# Nanobody design against Immunity protein 35

The target is Immunity protein 35 from Pelagibius litoralis, possibly a single domain of it.

Target sequence: MPHDPKILERLRDATAALTRLERGEEPSPEELKAAPKLDWWYLTEHHGALALGGVVTGHPTLPEGAHIYTSCLLWVAEDQRAARTLSRFYRLGTPLDDVLATKN

Starting nanobody (VHH), numbered sequentially along the chain: QVKLEESGGGLVQAGRSLRLSCAASEHLSSLIAMGWFRQAPGKERESVAVIKGELGSTSYADSVKGRFTISRDNAKKTLYLQMNSLKPEDTAVYYCAALQPGRPITFSWGQGTQVTVSS

Structure prediction before any mutation:
Amino acid sequence: MPHDPKILERLRDATAALTRLERGEEPSPEELKAAPKLDWWYLTEHHGALALGGVVTGHPTLPEGAHIYTSCLLWVAEDQRAARTLSRFYRLGTPLDDVLATKN
Amino acid sequence: QVKLEESGGGLVQAGRSLRLSCAASEHLSSLIAMGWFRQAPGKERESVAVIKGELGSTSYADSVKGRFTISRDNAKKTLYLQMNSLKPEDTAVYYCAALQPGRPITFSWGQGTQVTVSS
């Protein structure tokens, strides 16, 4: 299995975030401010896992306006304004298509 | 890679309209998507409107729904943004943008055109 030196930290952080989100908490203002934004975003499969594709701004290591695929998608807000992947939160802007049918 | 050139920006009074144009070097139907981003002073760049691929379906930012309309003229290789009921909050540099198919998929934007909405 390929070694990711930060995999345990990412798993711990993602688990903590999902635990809070499952209780109905929203991402904090600090988490959203630090989060990169995806525009023209869409659901896709990347390396065999559900992921987002999109155009990113504010990513800590990638150029502004890069097209990316995210790590495994774990959660999407009901209003489709935020998402959590294995690696981080993303703010979501304009979608390329309706990725969620309206429900509640 | 596609070259994009915006025009049509300027100074306009609130409540009035402007139409932005974007000339592309490629046939528009060959792109995954085309659209408009904007960047207001002190704010991050945001997608405003996008028109998608062959079918031409559209999406808009909530802040512009009902006021802005994206459209294209495939024969002229030109994308448009009709901006109605302009507000001072719409003041920004507007960038035409395109997503091209390929391995890798690539994203491009133009140089931008300034829109200033005065009260």

Nothing was tested at the bench, so all structures and binding effects described here are computed predictions.

## 1. K52T

In the starting design, which served as the initial reference, Lys52 of the binder's CDR2 lay against target Leu96 and hydrogen-bonded to its backbone. Changing it to threonine brought a predicted gain, and this variant became the reference.

Thr52 touched target Asp98 and formed a hydrogen bond with it. Binder Ser57 also bonded to Asp98, binder Leu55 settled against it, and binder Ala33 reached target Leu96. A short hydroxyl side chain probably let CDR2 sit closer to the target's acidic helix than the long lysine had.

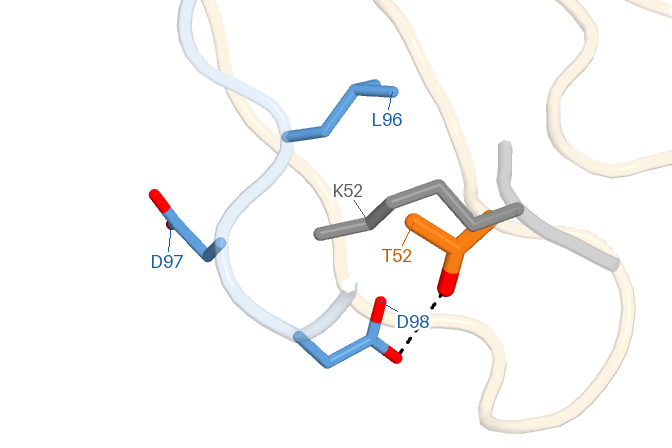
K52T beside target Leu96, Asp97 and Asp98, with the old side chain in gray, the new one in orange and target residues in blue. Here and below, any dashes link polar atoms that lie close in one sampled model; some don't hold up in repeat predictions, and the text doesn't count them.

## 2. I105D

Binder Ile105, in CDR3, rested against target His67. With aspartate there, the variant was predicted to bind worse and was set aside.

Asp105 hydrogen-bonded to target Tyr42 and Tyr69, but the His67 contact went. Binder Leu99 also left target Trp40, and binder Ser47 and Ser59 lost their bonds to target Thr94 and Pro95, respectively. The new bonds apparently did not repay the lost nonpolar contact and the cost of drawing a charge out of water.

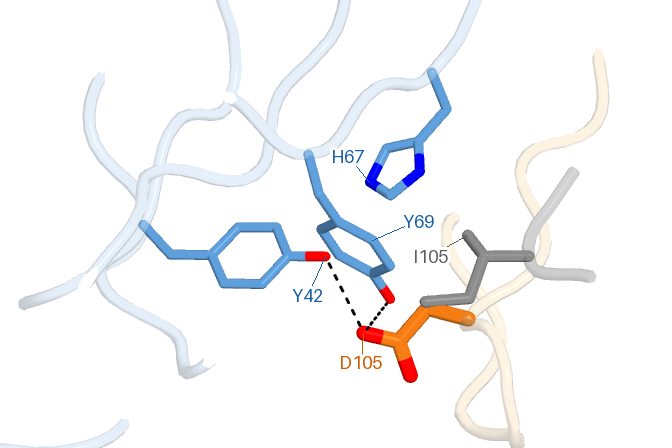
I105D with target Tyr42, His67 and Tyr69.

## 3. T58V

Thr58 in the binder's CDR2 only grazed target Asp97. Valine, similar in shape but without the hydroxyl, made no appreciable difference to predicted binding, so the reference stayed.

Val58 was just as marginal a neighbor of Asp97, suggesting that the hydroxyl had contributed little to the interface.

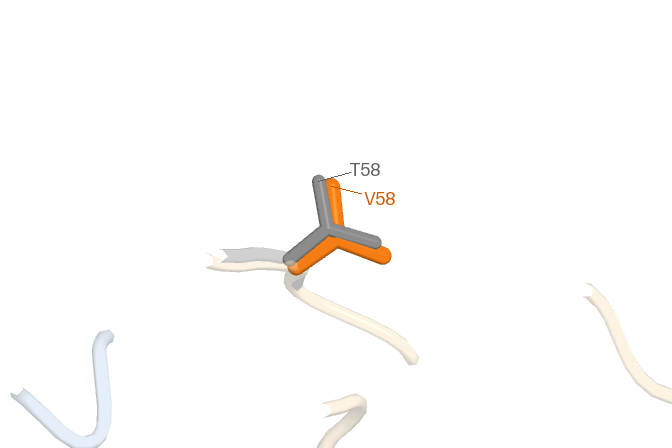
T58V, with no target residue near enough to be drawn.

## 4. L55H

The binder's CDR2 residue Leu55 leaned on target Asp98. Predicted binding held level when it became histidine, and the change was not kept.

His55 only brushed Asp98, while binder Ile32 picked up a contact with target Val99. Either these shifts offset each other or neither mattered much.

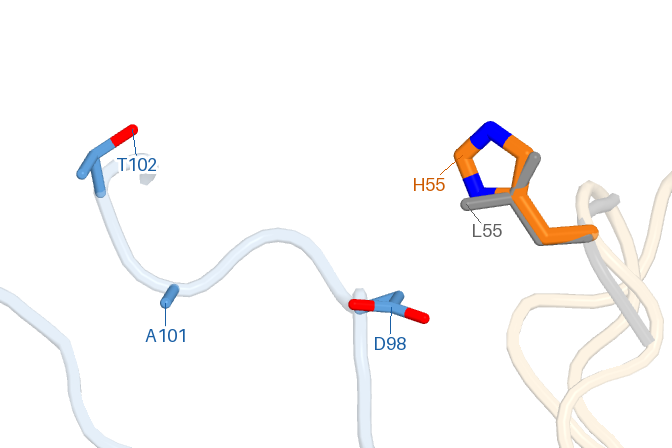
L55H near target Asp98, Ala101 and Thr102.

## 5. F107Y

Phe107, in the binder's CDR3, lay against target Trp40, Val55 and Gly65. Adding a hydroxyl to make tyrosine caused a large predicted loss, and the variant was dropped.

Tyr107 still met Trp40 and Val55, with target His67 replacing Gly65. Binder Phe37 and Trp109 gained contact with Val55, while binder Ser47 lost its bond to target Thr94. These contacts hardly explain so large a loss. Possibly the site had no room for a longer ring residue, or no partner for its hydroxyl.

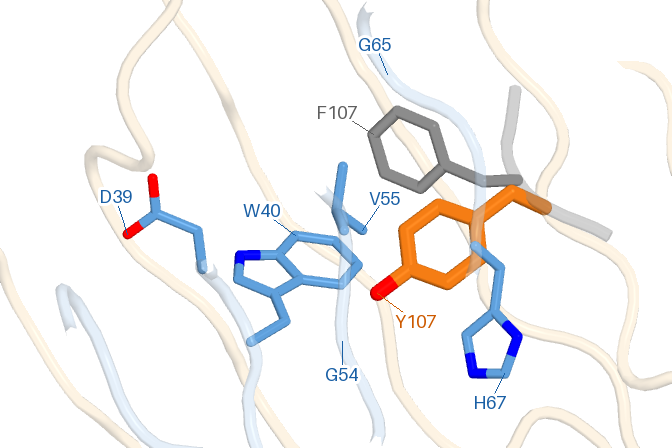
F107Y among target Asp39, Trp40, Gly54, Val55, Gly65 and His67.

## 6. S59D

Binder Ser59, in CDR2, sat against target Pro95 and hydrogen-bonded to both its backbone and target Asp97. The aspartate variant showed a predicted loss and went no further.

Asp59 made neither bond and touched only target Thr94. The bond from binder Ser47 to Thr94 disappeared, and binder Phe107 left target Gly65, although binder Phe37 reached target Val55. Repulsion is a likely cause, since the change put a negative charge near Asp97 and a backbone carbonyl.

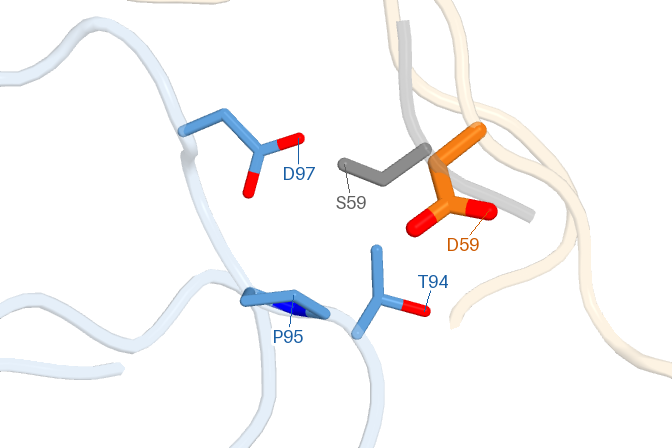
S59D beside target Thr94, Pro95 and Asp97.

## 7. S59T

Threonine was next tried in place of binder Ser59, the hydrogen-bond partner of target Pro95 and Asp97. This variant was predicted to bind about as well as the reference, which was retained.

Thr59 rested against target Thr94 and Pro95 without the serine's bonds. Those bonds therefore seemed replaceable, which points to charge as the more likely problem with aspartate.

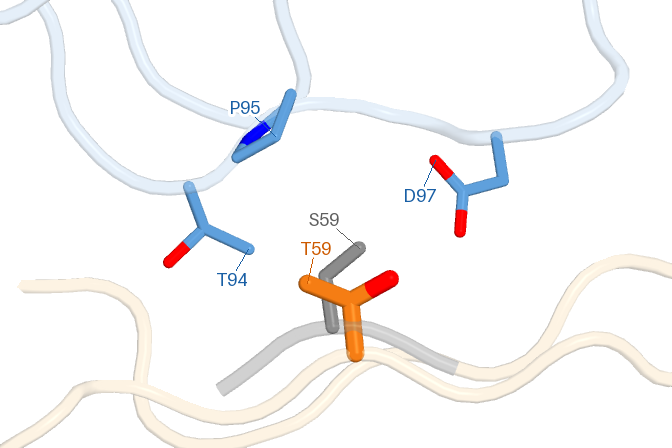
S59T beside target Thr94, Pro95 and Asp97.

## 8. L99Y

Leu99 of the binder's CDR3 touched target Trp40 and His67. Tyrosine produced neither a predicted gain nor a loss, and leucine stayed.

Tyr99 kept both contacts, bonded to the Trp40 backbone and extended to target Tyr42, Val55, Leu96 and Leu100. Binder Thr52, Pro104 and Ile105 also gained contacts. However, binder Ala33, Ser47 and Leu55 lost their hold on target Leu96, Thr94 and Asp98, respectively. The larger ring seems to have redistributed contacts without improving the overall fit.

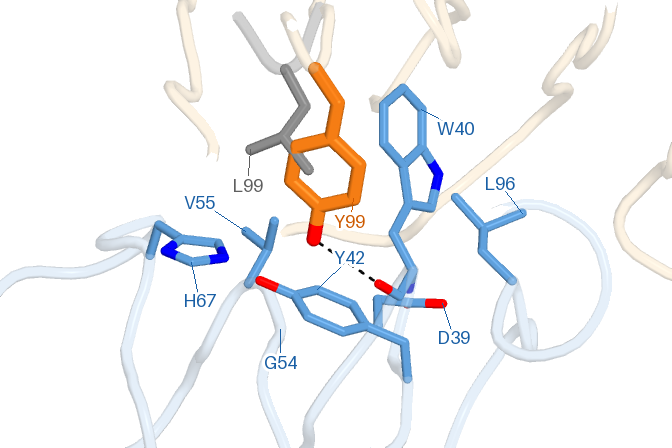
L99Y among target Asp39, Trp40, Tyr42, Gly54, Val55, His67 and Leu96.

## 9. A97V

Binder Ala97, at the base of CDR3, set its methyl group against target Trp40. Valine led to a large predicted loss and was rejected.

The variant could not be placed reliably on the target, so its contacts are unknown. A branched side chain probably intruded on the space that Trp40 occupied.

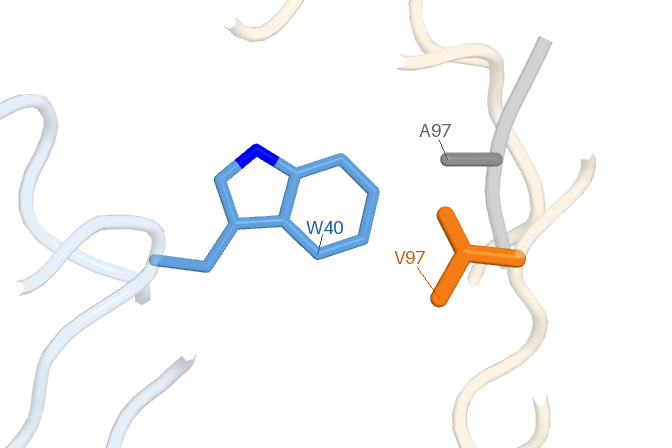
A97V next to target Trp40.

## 10. G35N

Gly35, in the binder's CDR1, was at the very edge of contact with target Trp40. With asparagine in its place, the binder was predicted to bind much worse, and glycine was kept.

No dependable binding arrangement emerged. Glycine may have mattered because, lacking a side chain, it left room for the tryptophan ring.

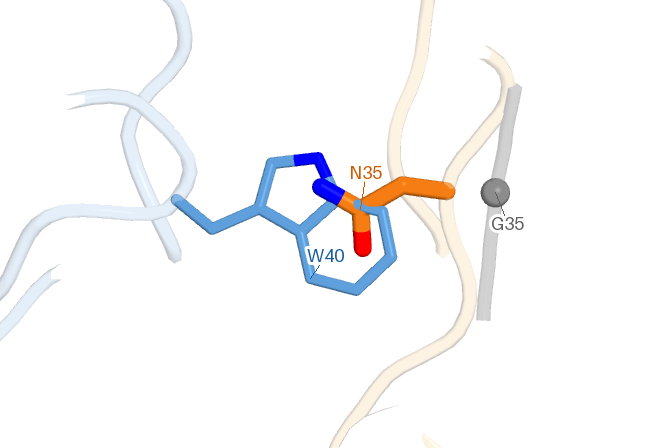
G35N laid onto the reference's pose, with target Trp40.

## 11. G56A

Another binder glycine, Gly56 in CDR2, lightly brushed target Asp98. Alanine left predicted binding essentially unchanged and was not adopted.

Ala56 had no consistent contact with the target, although neighboring binder Ser57 came against target Asp97. Unlike Gly35, this glycine appeared to lie at the rim, where a small addition had little effect.

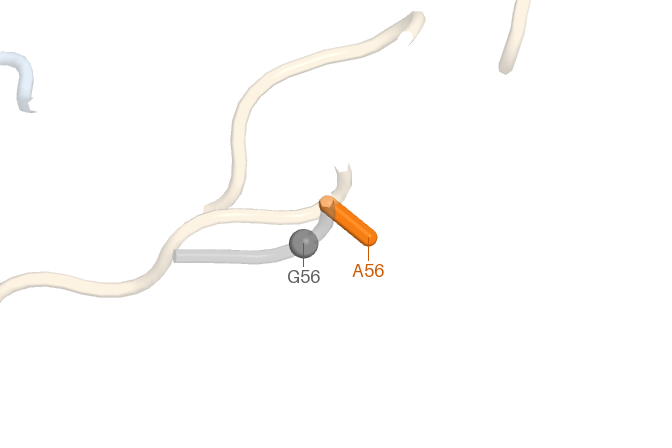
G56A, with no target residue within drawing range.

## 12. A97I

Binder Ala97, in contact with target Trp40, was changed to isoleucine. The result was a large predicted loss, leaving the reference in place.

As with valine, the modelled complex was too uncertain to interpret. Extra hydrophobic surface was presumably useless where there was no space for it.

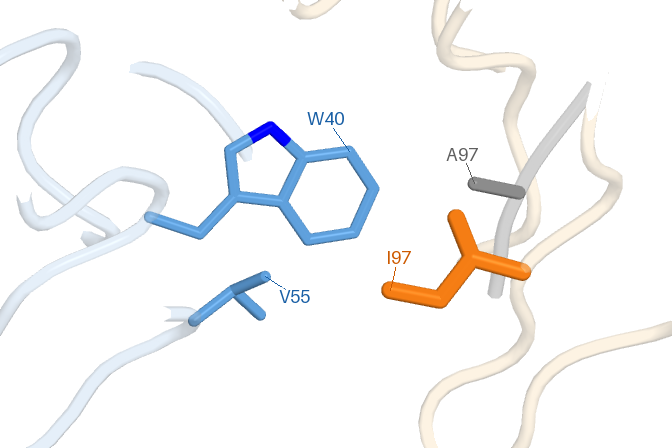
A97I with target Trp40 and Val55.

## 13. V50F

Val50 in the binder's CDR2 nestled against target Trp40 and Leu96. The phenylalanine variant was predicted to bind far worse and was discarded.

Phe50 kept both partners and added target Thr94, and binder Thr52, Phe107 and Trp109 made new contacts. But binder Ser47 lost its bond to Thr94, and binder Leu55 and Ser57 both let go of target Asp98. The ring may have acted as a wedge, shifting CDR2 away from its seat on the helix.

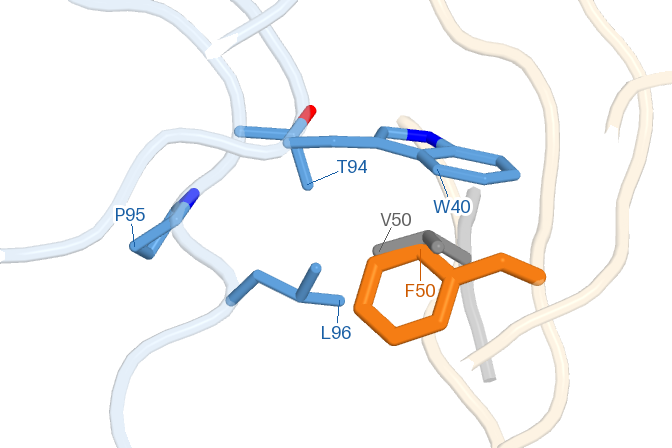
V50F among target Trp40, Thr94, Pro95 and Leu96.

## 14. G35Q

Glutamine replaced binder Gly35, which had only skimmed target Trp40. A large predicted loss followed, and the change was not carried forward.

Again there was no trustworthy placement on the target. Both amides probably crowded Trp40, though these variants could not separate the effect of size from that of polarity.

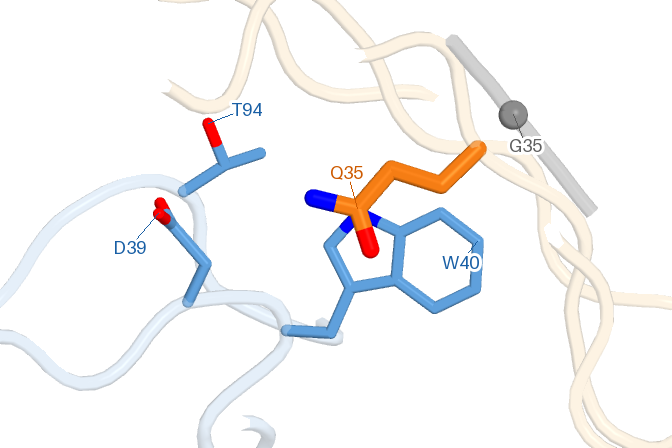
G35Q overlaid on the reference's pose, with target Asp39, Trp40 and Thr94.

## 15. A97M

Methionine, which is unbranched and flexible, was substituted for binder Ala97 beside target Trp40. Predicted binding fell sharply, so alanine remained.

This variant also gave no credible complex. Since methionine fared like valine and isoleucine, the likely obstacle was volume rather than branching alone.

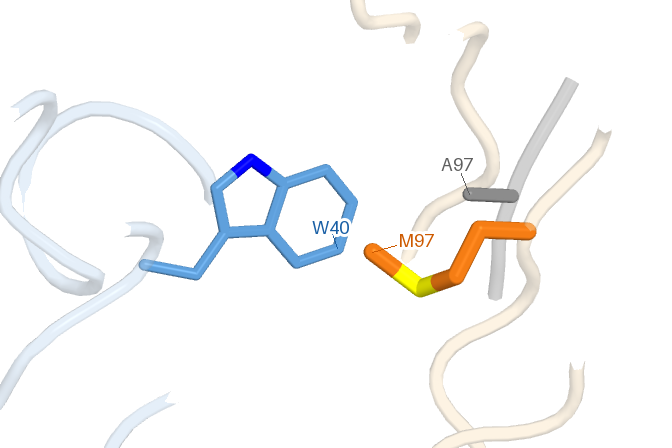
A97M next to target Trp40.

## 16. L55Y

Binder Leu55, lying against target Asp98, was changed to tyrosine. The prediction was on a par with the reference, which stood.

Tyr55 kept the Asp98 contact and added no others. With leucine, histidine and tyrosine all comparable, this position was probably exposed enough to accept quite different side chains.

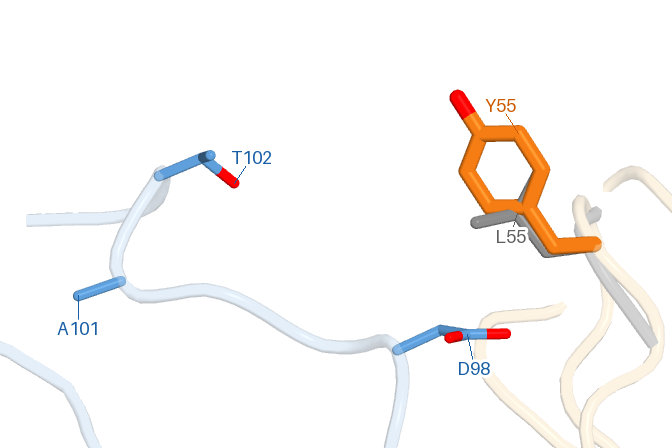
L55Y near target Asp98, Ala101 and Thr102.

## 17. F107V

Binder Phe107, whose ring touched target Trp40, Val55 and Gly65, was shortened to valine. The variant was predicted to bind better and became the reference.

Val107 gave up those partners and lay against target Ala66 and His67. In the binder's framework, Phe37 reached Val55, and Trp109 hydrogen-bonded to the Gly65 backbone. Removing the ring probably let the binder settle more comfortably against these strands. That fits the loss with the larger tyrosine, although the same framework contacts had appeared in some poorer variants and cannot alone explain the gain.

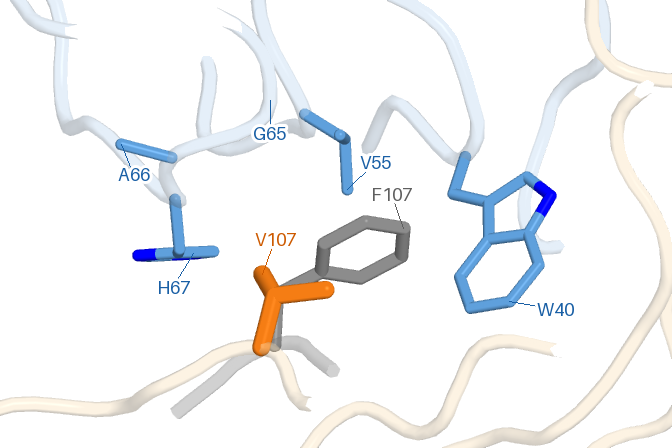
F107V with target Trp40, Val55, Gly65, Ala66 and His67.

## The resulting design

The best design overall was K52T+F107V. It was predicted to bind far better than the starting nanobody, with a confidently modelled interface.

Final sequence: QVKLEESGGGLVQAGRSLRLSCAASEHLSSLIAMGWFRQAPGKERESVAVITGELGSTSYADSVKGRFTISRDNAKKTLYLQMNSLKPEDTAVYYCAALQPGRPITVSWGQGTQVTVSS

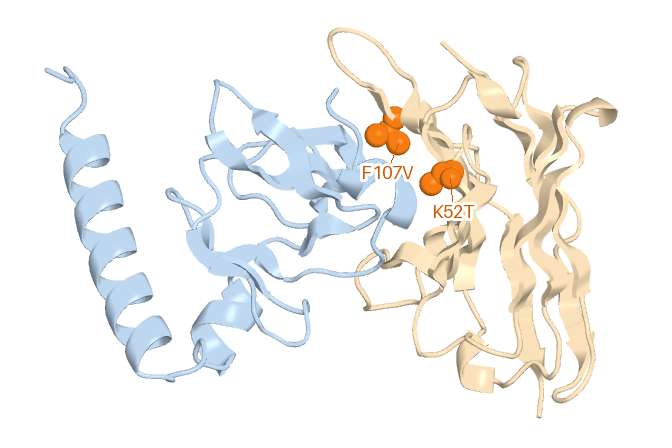
The final complex, with the target in pale blue, the binder in pale orange and the side chains that differ from the start as orange spheres.

## What this target wants from a binder

The predictions favor a close, mostly nonpolar pocket for target Trp40, formed by binder Ala33, Phe37, Val50, Ala97 and Leu99, with a hydrogen bond from Ser47. Binder positions 35 and 97 were best left as glycine and alanine, and position 50 as valine. Leu99 was the one tested pocket residue that tolerated enlargement.

Along target residues 94 to 99, the predictions favor small, neutral hydroxyl side chains at binder positions 52 and 59. In the final model, binder Ser57 bonded to target Asp98, binder Ser59 bonded to target Pro95 and Asp97, and binder Thr52 now lay against target Val99. Nearby binder positions 55, 56 and 58 were indifferent to the changes tried.

On the strands bearing target Val55 and Gly65 to His67, the favored binder residues were nonpolar Ile105 and compact Val107, alongside Trp109. Salt bridges from binder Glu44 to target Arg91 and from binder Asp62 to target Arg81 were present in both the starting and final models, but were never tested.

The predictions argue against added bulk at binder positions 35, 50 and 97, tyrosine at 107, and aspartate at 59 or 105. Both predicted gains came from smaller side chains, which suggests that this target rewards a close fit more than additional contacts.